# Side-chain replacements in a nanobody against a putative transferase

The target was a putative transferase from the Pseudonocardiaceae, possibly a single domain of a larger protein. Its site was largely helical, with adjoining loops, and placed acidic side chains beside aliphatic ones. The binder was a nanobody (VHH) of 121 residues, numbered here sequentially rather than by an antibody scheme.

Target sequence: MCEDLRQAYDDPLGAEAANWLDRVEWLRANGDSLLDVRFRVPESVLLESVAEPGEEGWATTVRRLHRTDGPGWSHEVDELATRLLAGCQGALPLEDLIVLLAAAQGLEPEELAEAALPVVRELVRHGMLLPAA

Starting nanobody: QVQLVESGGGLVQAGGSLRLSCTASGYIEGINILAWYRQAPGKERELVAAIDNALFTLYADSVKGRFTISRDNTKNTVSLQMDSLKPEDTAVYYCNALKRMRGHFDRANFWGQGTQVTVSS

Predicted starting complex, target first:
């Protein structure tokens, strides 16, 4: 039931709920063509890194994305996902970014895509990754 | 078969500039992305910049604002203007071409031989 969300449309929580619904609907309509999309990471998204002492200095143990302008959602990402997202600058389609990263790393692009697409979908839902115009 | 030849590397002091150039020859129809990668000793090869056939560009965060990729389709040349160079930019720089083939991820990857860039403090 979305009754509370409708009554809240004129306040900050209502606006975020409407934006969430827009993102979910966009994913429903475009989820089979994500590889053709030129994604960007909004400026309000921060990457938080947690490190622990290691034998050769500080070793990163967690990488987490979160929004400064949202409801506090966070999403843990690994190093390969982080490198892919760094390329999401609204310029190249996701497919091309995956091929470029796979070439640099000696990875199979199909396997990288299979791992990345669920992460991409979740980041879109949370407003951490958006289609560019 | 595509051949890529890089030029323009060398030794430069920090704060200086270099311009790398890469010329593609052979069966070049279907190339949709040209890119520069770099690899420092003991490090993995990393993407520096890329440019597609519609001239959209992508840069690594570490070089954004300092490096400019450009493409001249009449000469089949991609260039990387590197300004405000830092010792951390020291690496072998490789030209890369992605040629569109059949299939979704079916890209032919072509690499140049690499050109050394050394930035001294």
């Amino acid at each position: 039931m979305c009754e509370d969300l409708r009554q809240a449309y004129d306040d900050p929580l209502g606006a975020e709920a409407a934006n969430w619904l827009d993102r979910v609907e966009w994913l429903r309509a475009n989820g089979d063509s994500l590889l053709d999309v030129r994604f960007r990471v909004p400026e309000s998204v921060l990457l938080e890194s947690v490190a622990e002492p290691g034998e050769e200095g500080w070793a990163t143990t967690v990488r987490r994305l979160h929004r400064t302008d949202g409801p506090g959602w966070s999403h843990e990402v690994d190093e390969l996902a982080t490198r892919l997202l760094a390329g999401c600058q609204g310029a190249l389609p996701l497919e091309d970014l995956i091929v470029l990263l796979a070439a640099a790393q000696g990875l199979e692009p199909e396997e990288l895509a299979e791992a990345a697409l669920p992460v991409v979908r979740e980041l879109v839902r949370h407003g951490m990754l958006l289609p560019a115009a | 078969q595509v051949q890529l030849v890089e030029s323009g590397g060398g030794l430069v002091q920090a704060g200086g500039s270099l311009r790398l150039s890469c010329t593609a020859s052979g069966y070049i129809e279907g190339i949709n992305i040209l890119a520069w990668y770099r690899q420092a000793p003991g490090k993995e090869r990393e993407l520096v910049a890329a440019i597609d056939n519609a001239l959209f560009t992508l840069y690594a965060d570490s070089v954004k604002g300092r490096f400019t990729i450009s493409r001249d389709n009449t000469k089949n040349t991609v260039s990387l203007q590197m300004d405000s160079l830092k010792p951390e930019d020291t690496a072998v720089y490789y030209c890369n071409a992605l040629k569109r083939m059949r299939g979704h991820f079916d890209r032919a990857n072509f690499w140049g031989q690499g050109t050394q860039v050394t930035v001294s403090s």

Every structure and binding outcome described here was computed, and none was measured.

In the starting model, the nanobody's Ile33 in CDR1 lay against the target's Asp96 and Leu100. In CDR2, Asp52 and Phe56 met target loop residues Leu92 and Ala91, respectively. CDR3 brought His104, Phe105 and Arg107 around the target's Glu95. Each step made one replacement in the incumbent, the best design so far, and was judged against it.

## Step 1: Y59N

Y59N, in CDR2, left the modelled interaction about the same. Tyr59 had made no lasting contact, whereas asparagine formed a backbone hydrogen bond with the target's Gln89. Such a bond need not depend on the side chain, which may explain the lack of benefit. Tyrosine stayed.

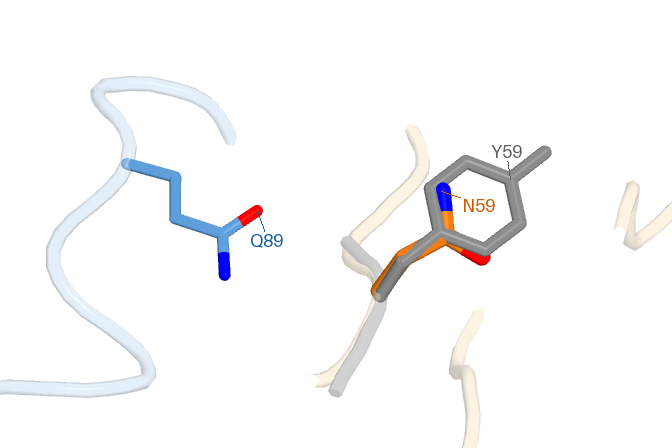
Y59N beside target Gln89, with the old side chain in gray, the new one in orange and target residues in blue. Each close-up shows one of several predicted models, with close polar atoms joined by dashes; the text goes by what most predictions agree on, which may be fewer bonds.

## Step 2: L58E

The predicted effect of L58E, also in CDR2, was neutral. Leu58 had no consistent partner, while glutamate formed a salt bridge with the target's Arg83 and rested against its Leu100 and Ala104. The cost of stripping water from the charges may have offset their attraction. The incumbent stood.

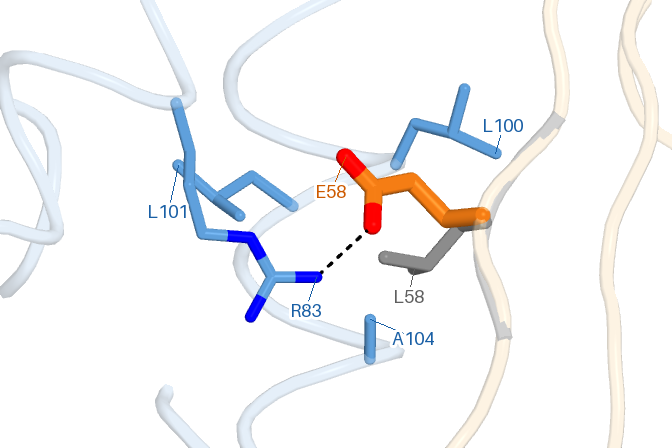
L58E with target Arg83, Leu100, Leu101 and Ala104, the old binder superimposed on the new pose.

## Step 3: N109D

N109D, in CDR3, made no appreciable difference to the prediction. Asn109 had no persistent contact, and aspartate only grazed the target's Ala103, whose methyl group offers nothing to a charge. The replacement was dropped.

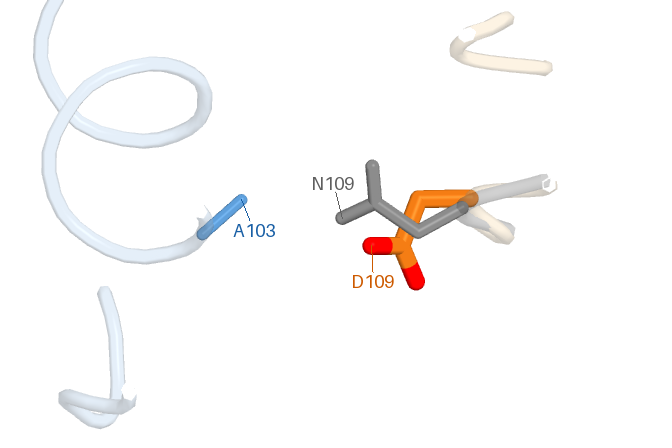
N109D near target Ala103.

## Step 4: L58F

With L58F, the modelled interaction held level. Unlike the CDR2 leucine, the ring settled against the target's Gly87 and Gln89. There was evidently room for an aromatic group, but this packing earned no advantage, and leucine remained.

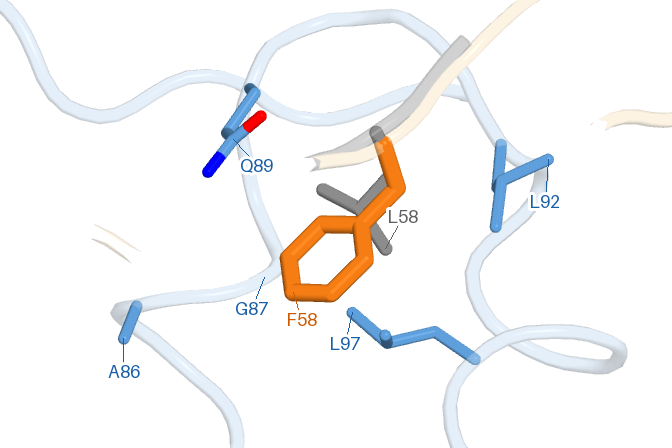
L58F among target Ala86, Gly87, Gln89, Leu92 and Leu97.

## Step 5: I33K

I33K, in CDR1, made the modelled interaction much weaker. Isoleucine had packed against the target's Asp96 and Leu100; with lysine, the nanobody could not be placed reliably. Although a nearby aspartate might seem to invite a positive charge, the position probably needed a nonpolar group to cover the leucine. Ile33 was retained.

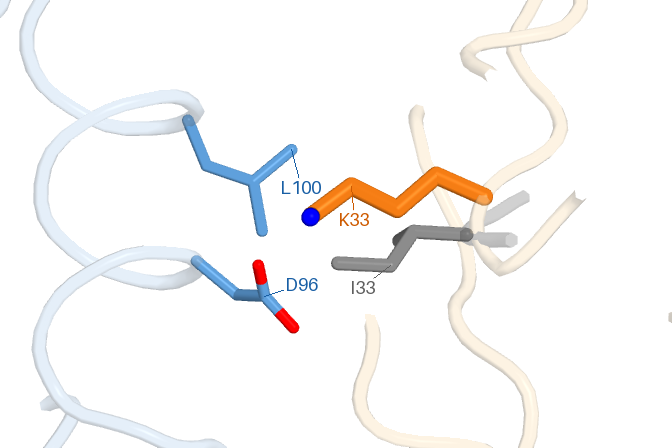
I33K with target Asp96 and Leu100.

## Step 6: L58G

The predicted effect of L58G was strongly negative. Leu58 had shown no stable contact, yet glycine left the complex without a dependable pose, so lost contacts did not explain the result. Since glutamate and phenylalanine were tolerated, CDR2 may have needed a side chain here for bulk or to restrain its backbone. Glycine was rejected.

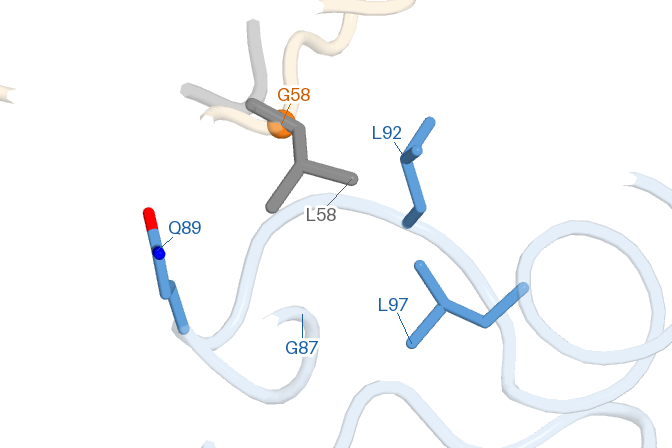
L58G with target Gly87, Gln89, Leu92 and Leu97.

## Step 7: A35T

A35T, at the end of CDR1, left the modelled interaction essentially unchanged. Threonine reached the target's Leu100, which alanine had not consistently done. The added packing was apparently too modest to matter, and the starting design remained the incumbent.

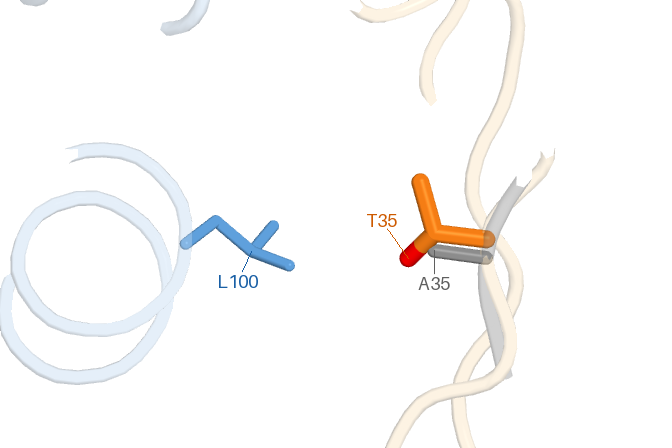
A35T beside target Leu100.

## Step 8: R107Y

For R107Y, in CDR3, the predicted effect was positive. Arginine had formed salt bridges with the target's Glu95 and Asp96. Tyrosine instead hydrogen-bonded to Asp96 and packed against Glu95 and Val99. Covering nonpolar surface while keeping a polar link plausibly outweighed the lost charge pairing. This design became the incumbent.

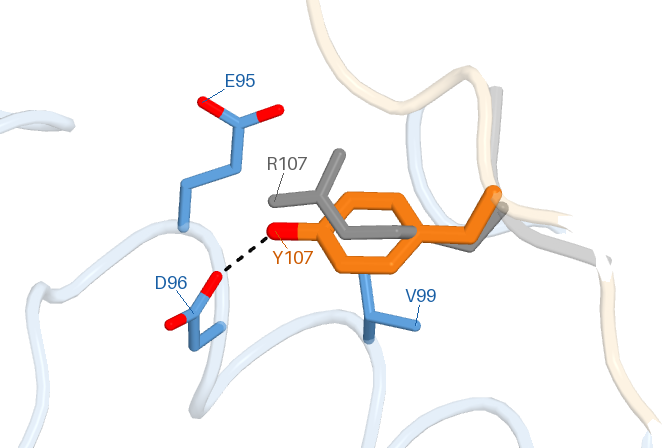
R107Y with target Glu95, Asp96 and Val99.

## Step 9: F105L

The modelled interaction was about as strong after F105L, in CDR3, as before. Phenylalanine had contacted the target's Leu35, Glu95, Ile98, Val99, Pro109, Glu110 and Ala113, with a backbone hydrogen bond to Glu95. Leucine lost Val99 and Ala113 but kept the rest, while the nanobody's Ala50 gained contact with target Leu100. A smaller hydrophobe thus seemed sufficient, though Phe105 stayed.

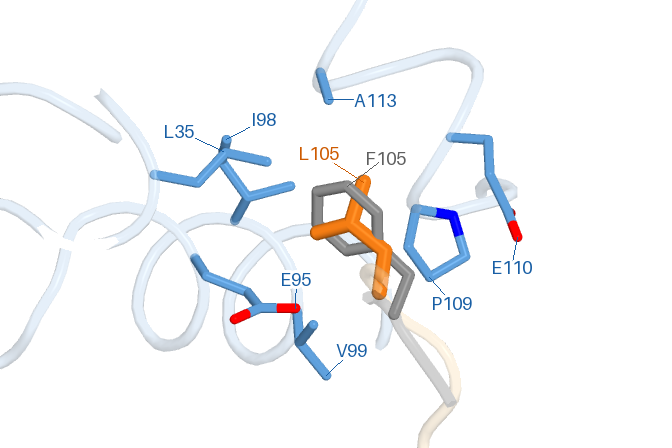
F105L among target Leu35, Glu95, Ile98, Val99, Pro109, Glu110 and Ala113.

## Step 10: H104R

H104R, in CDR3, made the modelled interaction stronger. Histidine had packed against the target's Leu35 and Glu95 and hydrogen-bonded to the latter. Arginine preserved that packing and formed salt bridges with both Asp36 and Glu95. Its greater reach and dependable positive charge probably suited this acidic pair. It was carried forward alongside R107Y.

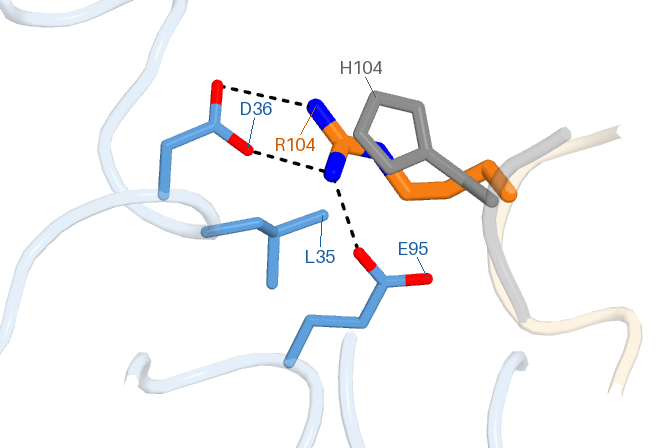
H104R with target Leu35, Asp36 and Glu95.

## Step 11: I33L

I33L had a neutral predicted effect. The CDR1 leucine kept isoleucine's contacts with the target's Asp96 and Leu100 and added Leu92, while the nanobody's Leu58 came against target Gln89. Taken with the lysine result, this suggested that aliphatic character mattered more than branching. The incumbent kept isoleucine.

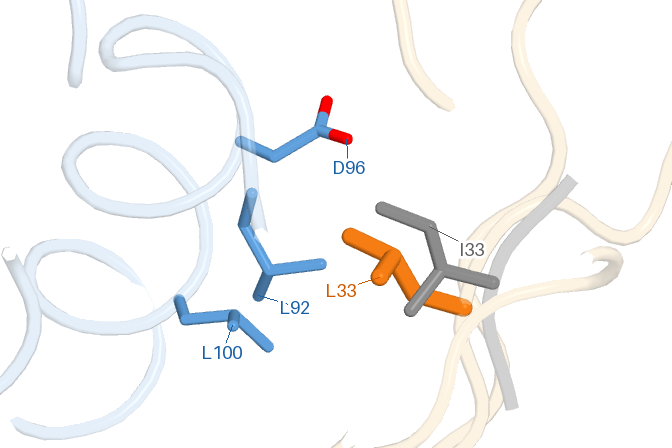
I33L with target Leu92, Asp96 and Leu100.

## Step 12: F105E

The modelled interaction became far weaker with F105E. Phenylalanine's extensive packing and its backbone hydrogen bond to the target's Glu95 disappeared. Glutamate found no lasting partner, and the nanobody adopted a different pose. A carboxylate was presumably ill suited to a hydrophobic patch flanked by the target's Glu95 and Glu110. The replacement was discarded.

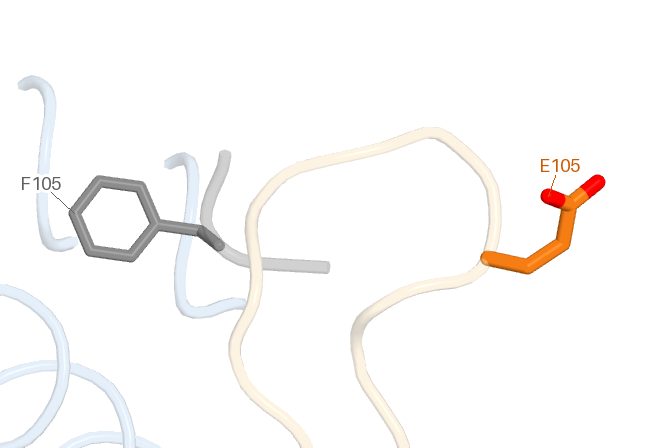
F105E, with the old binder superimposed on the new pose and no target residue close enough to be drawn.

## Step 13: T57M

T57M, in CDR2, neither strengthened nor weakened the modelled interaction appreciably. Like threonine, methionine merely brushed the target's Ala91, so its extra length apparently went unused. Elsewhere, the nanobody's Glu44 and Arg45 gained contacts with target Gln105 and Ala104, respectively, without evident benefit. Threonine remained.

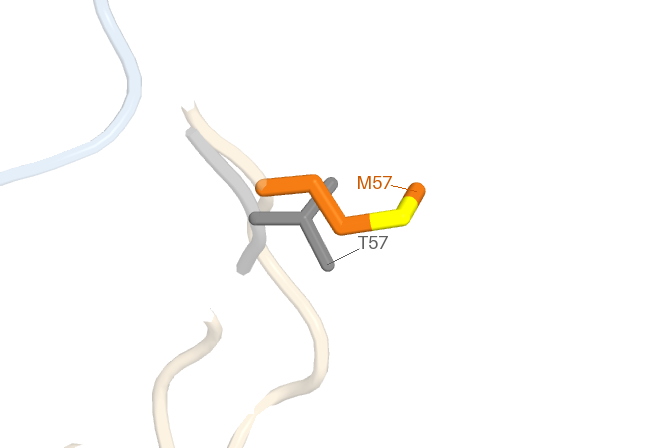
T57M, with no target residue close enough to be drawn.

## Step 14: F56N

The predicted effect of F56N, in CDR2, was positive. Both phenylalanine and asparagine packed against the target's Ala91, so the contacts did not account for the gain. A small polar residue may simply have suited the loop better than a large ring with little to cover. Asn56 joined Arg104 and Tyr107 in the new incumbent.

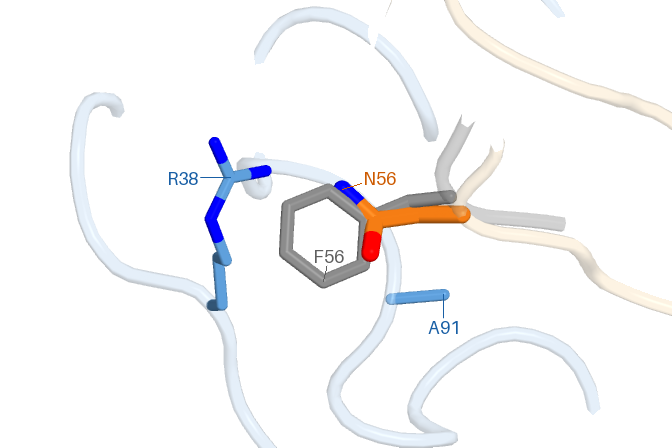
F56N near target Arg38 and Ala91.

## Step 15: L58M

L58M left the modelled interaction much as it was. In this incumbent, Leu58 in CDR2 rested against the target's Gly87 and Leu92, and methionine, a hydrophobe of similar size, did likewise. Leucine was kept.

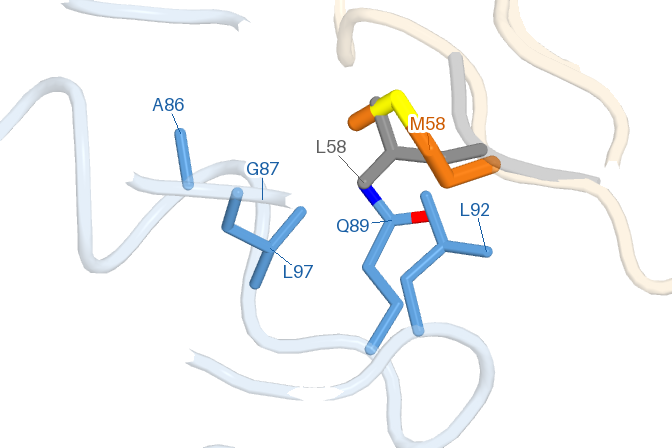
L58M among target Ala86, Gly87, Gln89, Leu92 and Leu97.

## The resulting design

The best design overall carried F56N/H104R/R107Y. Its modelled interaction was much stronger than that of the starting nanobody, and its interface was predicted with confidence.

Final nanobody: QVQLVESGGGLVQAGGSLRLSCTASGYIEGINILAWYRQAPGKERELVAAIDNALNTLYADSVKGRFTISRDNTKNTVSLQMDSLKPEDTAVYYCNALKRMRGRFDYANFWGQGTQVTVSS

Unaltered residues also took part. In the framework, Tyr37 hydrogen-bonded to the backbone of target Leu100, Leu47 packed against that same leucine, Glu44 paired with target Arg83, and Trp111 met target Ala103. In CDR3, Leu98 covered the target's Val99 and Leu100, and Arg100 formed a salt bridge with its Asp96. Tyr59 in CDR2 now made a backbone hydrogen bond to target Gln89, without any replacement at that position.

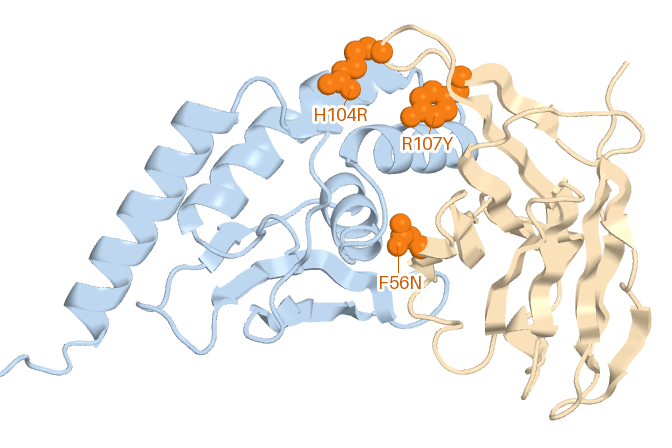
The whole final complex, with the target in pale blue, the nanobody in pale orange and side chains that differ from the start as orange spheres.

## What the target wanted from a binder

The predictions favored hydrophobic anchors bordered by well-placed polar groups. Nanobody position 105 needed a nonpolar side chain, phenylalanine or leucine, for the patch around the target's Leu35, Ile98 and Pro109. Position 33 needed an aliphatic one, isoleucine or leucine, against target Leu100.

Beside these anchors, the models preferred arginine at nanobody position 104, reaching the target's Asp36 and Glu95, and tyrosine at 107, combining a hydrogen bond to target Asp96 with packing on Val99. In CDR2, asparagine was favored over phenylalanine at 56, while 58 accepted varied side chains. The replacements tried at 35, 57, 59 and 109 offered no predicted gain, even when they added contacts.

The choices to avoid, on these predictions, were lysine at nanobody position 33, glutamate at 105 and glycine at 58. Despite the acidic surface, positive charge was favored only selectively: it helped at 104, but yielded to tyrosine at 107.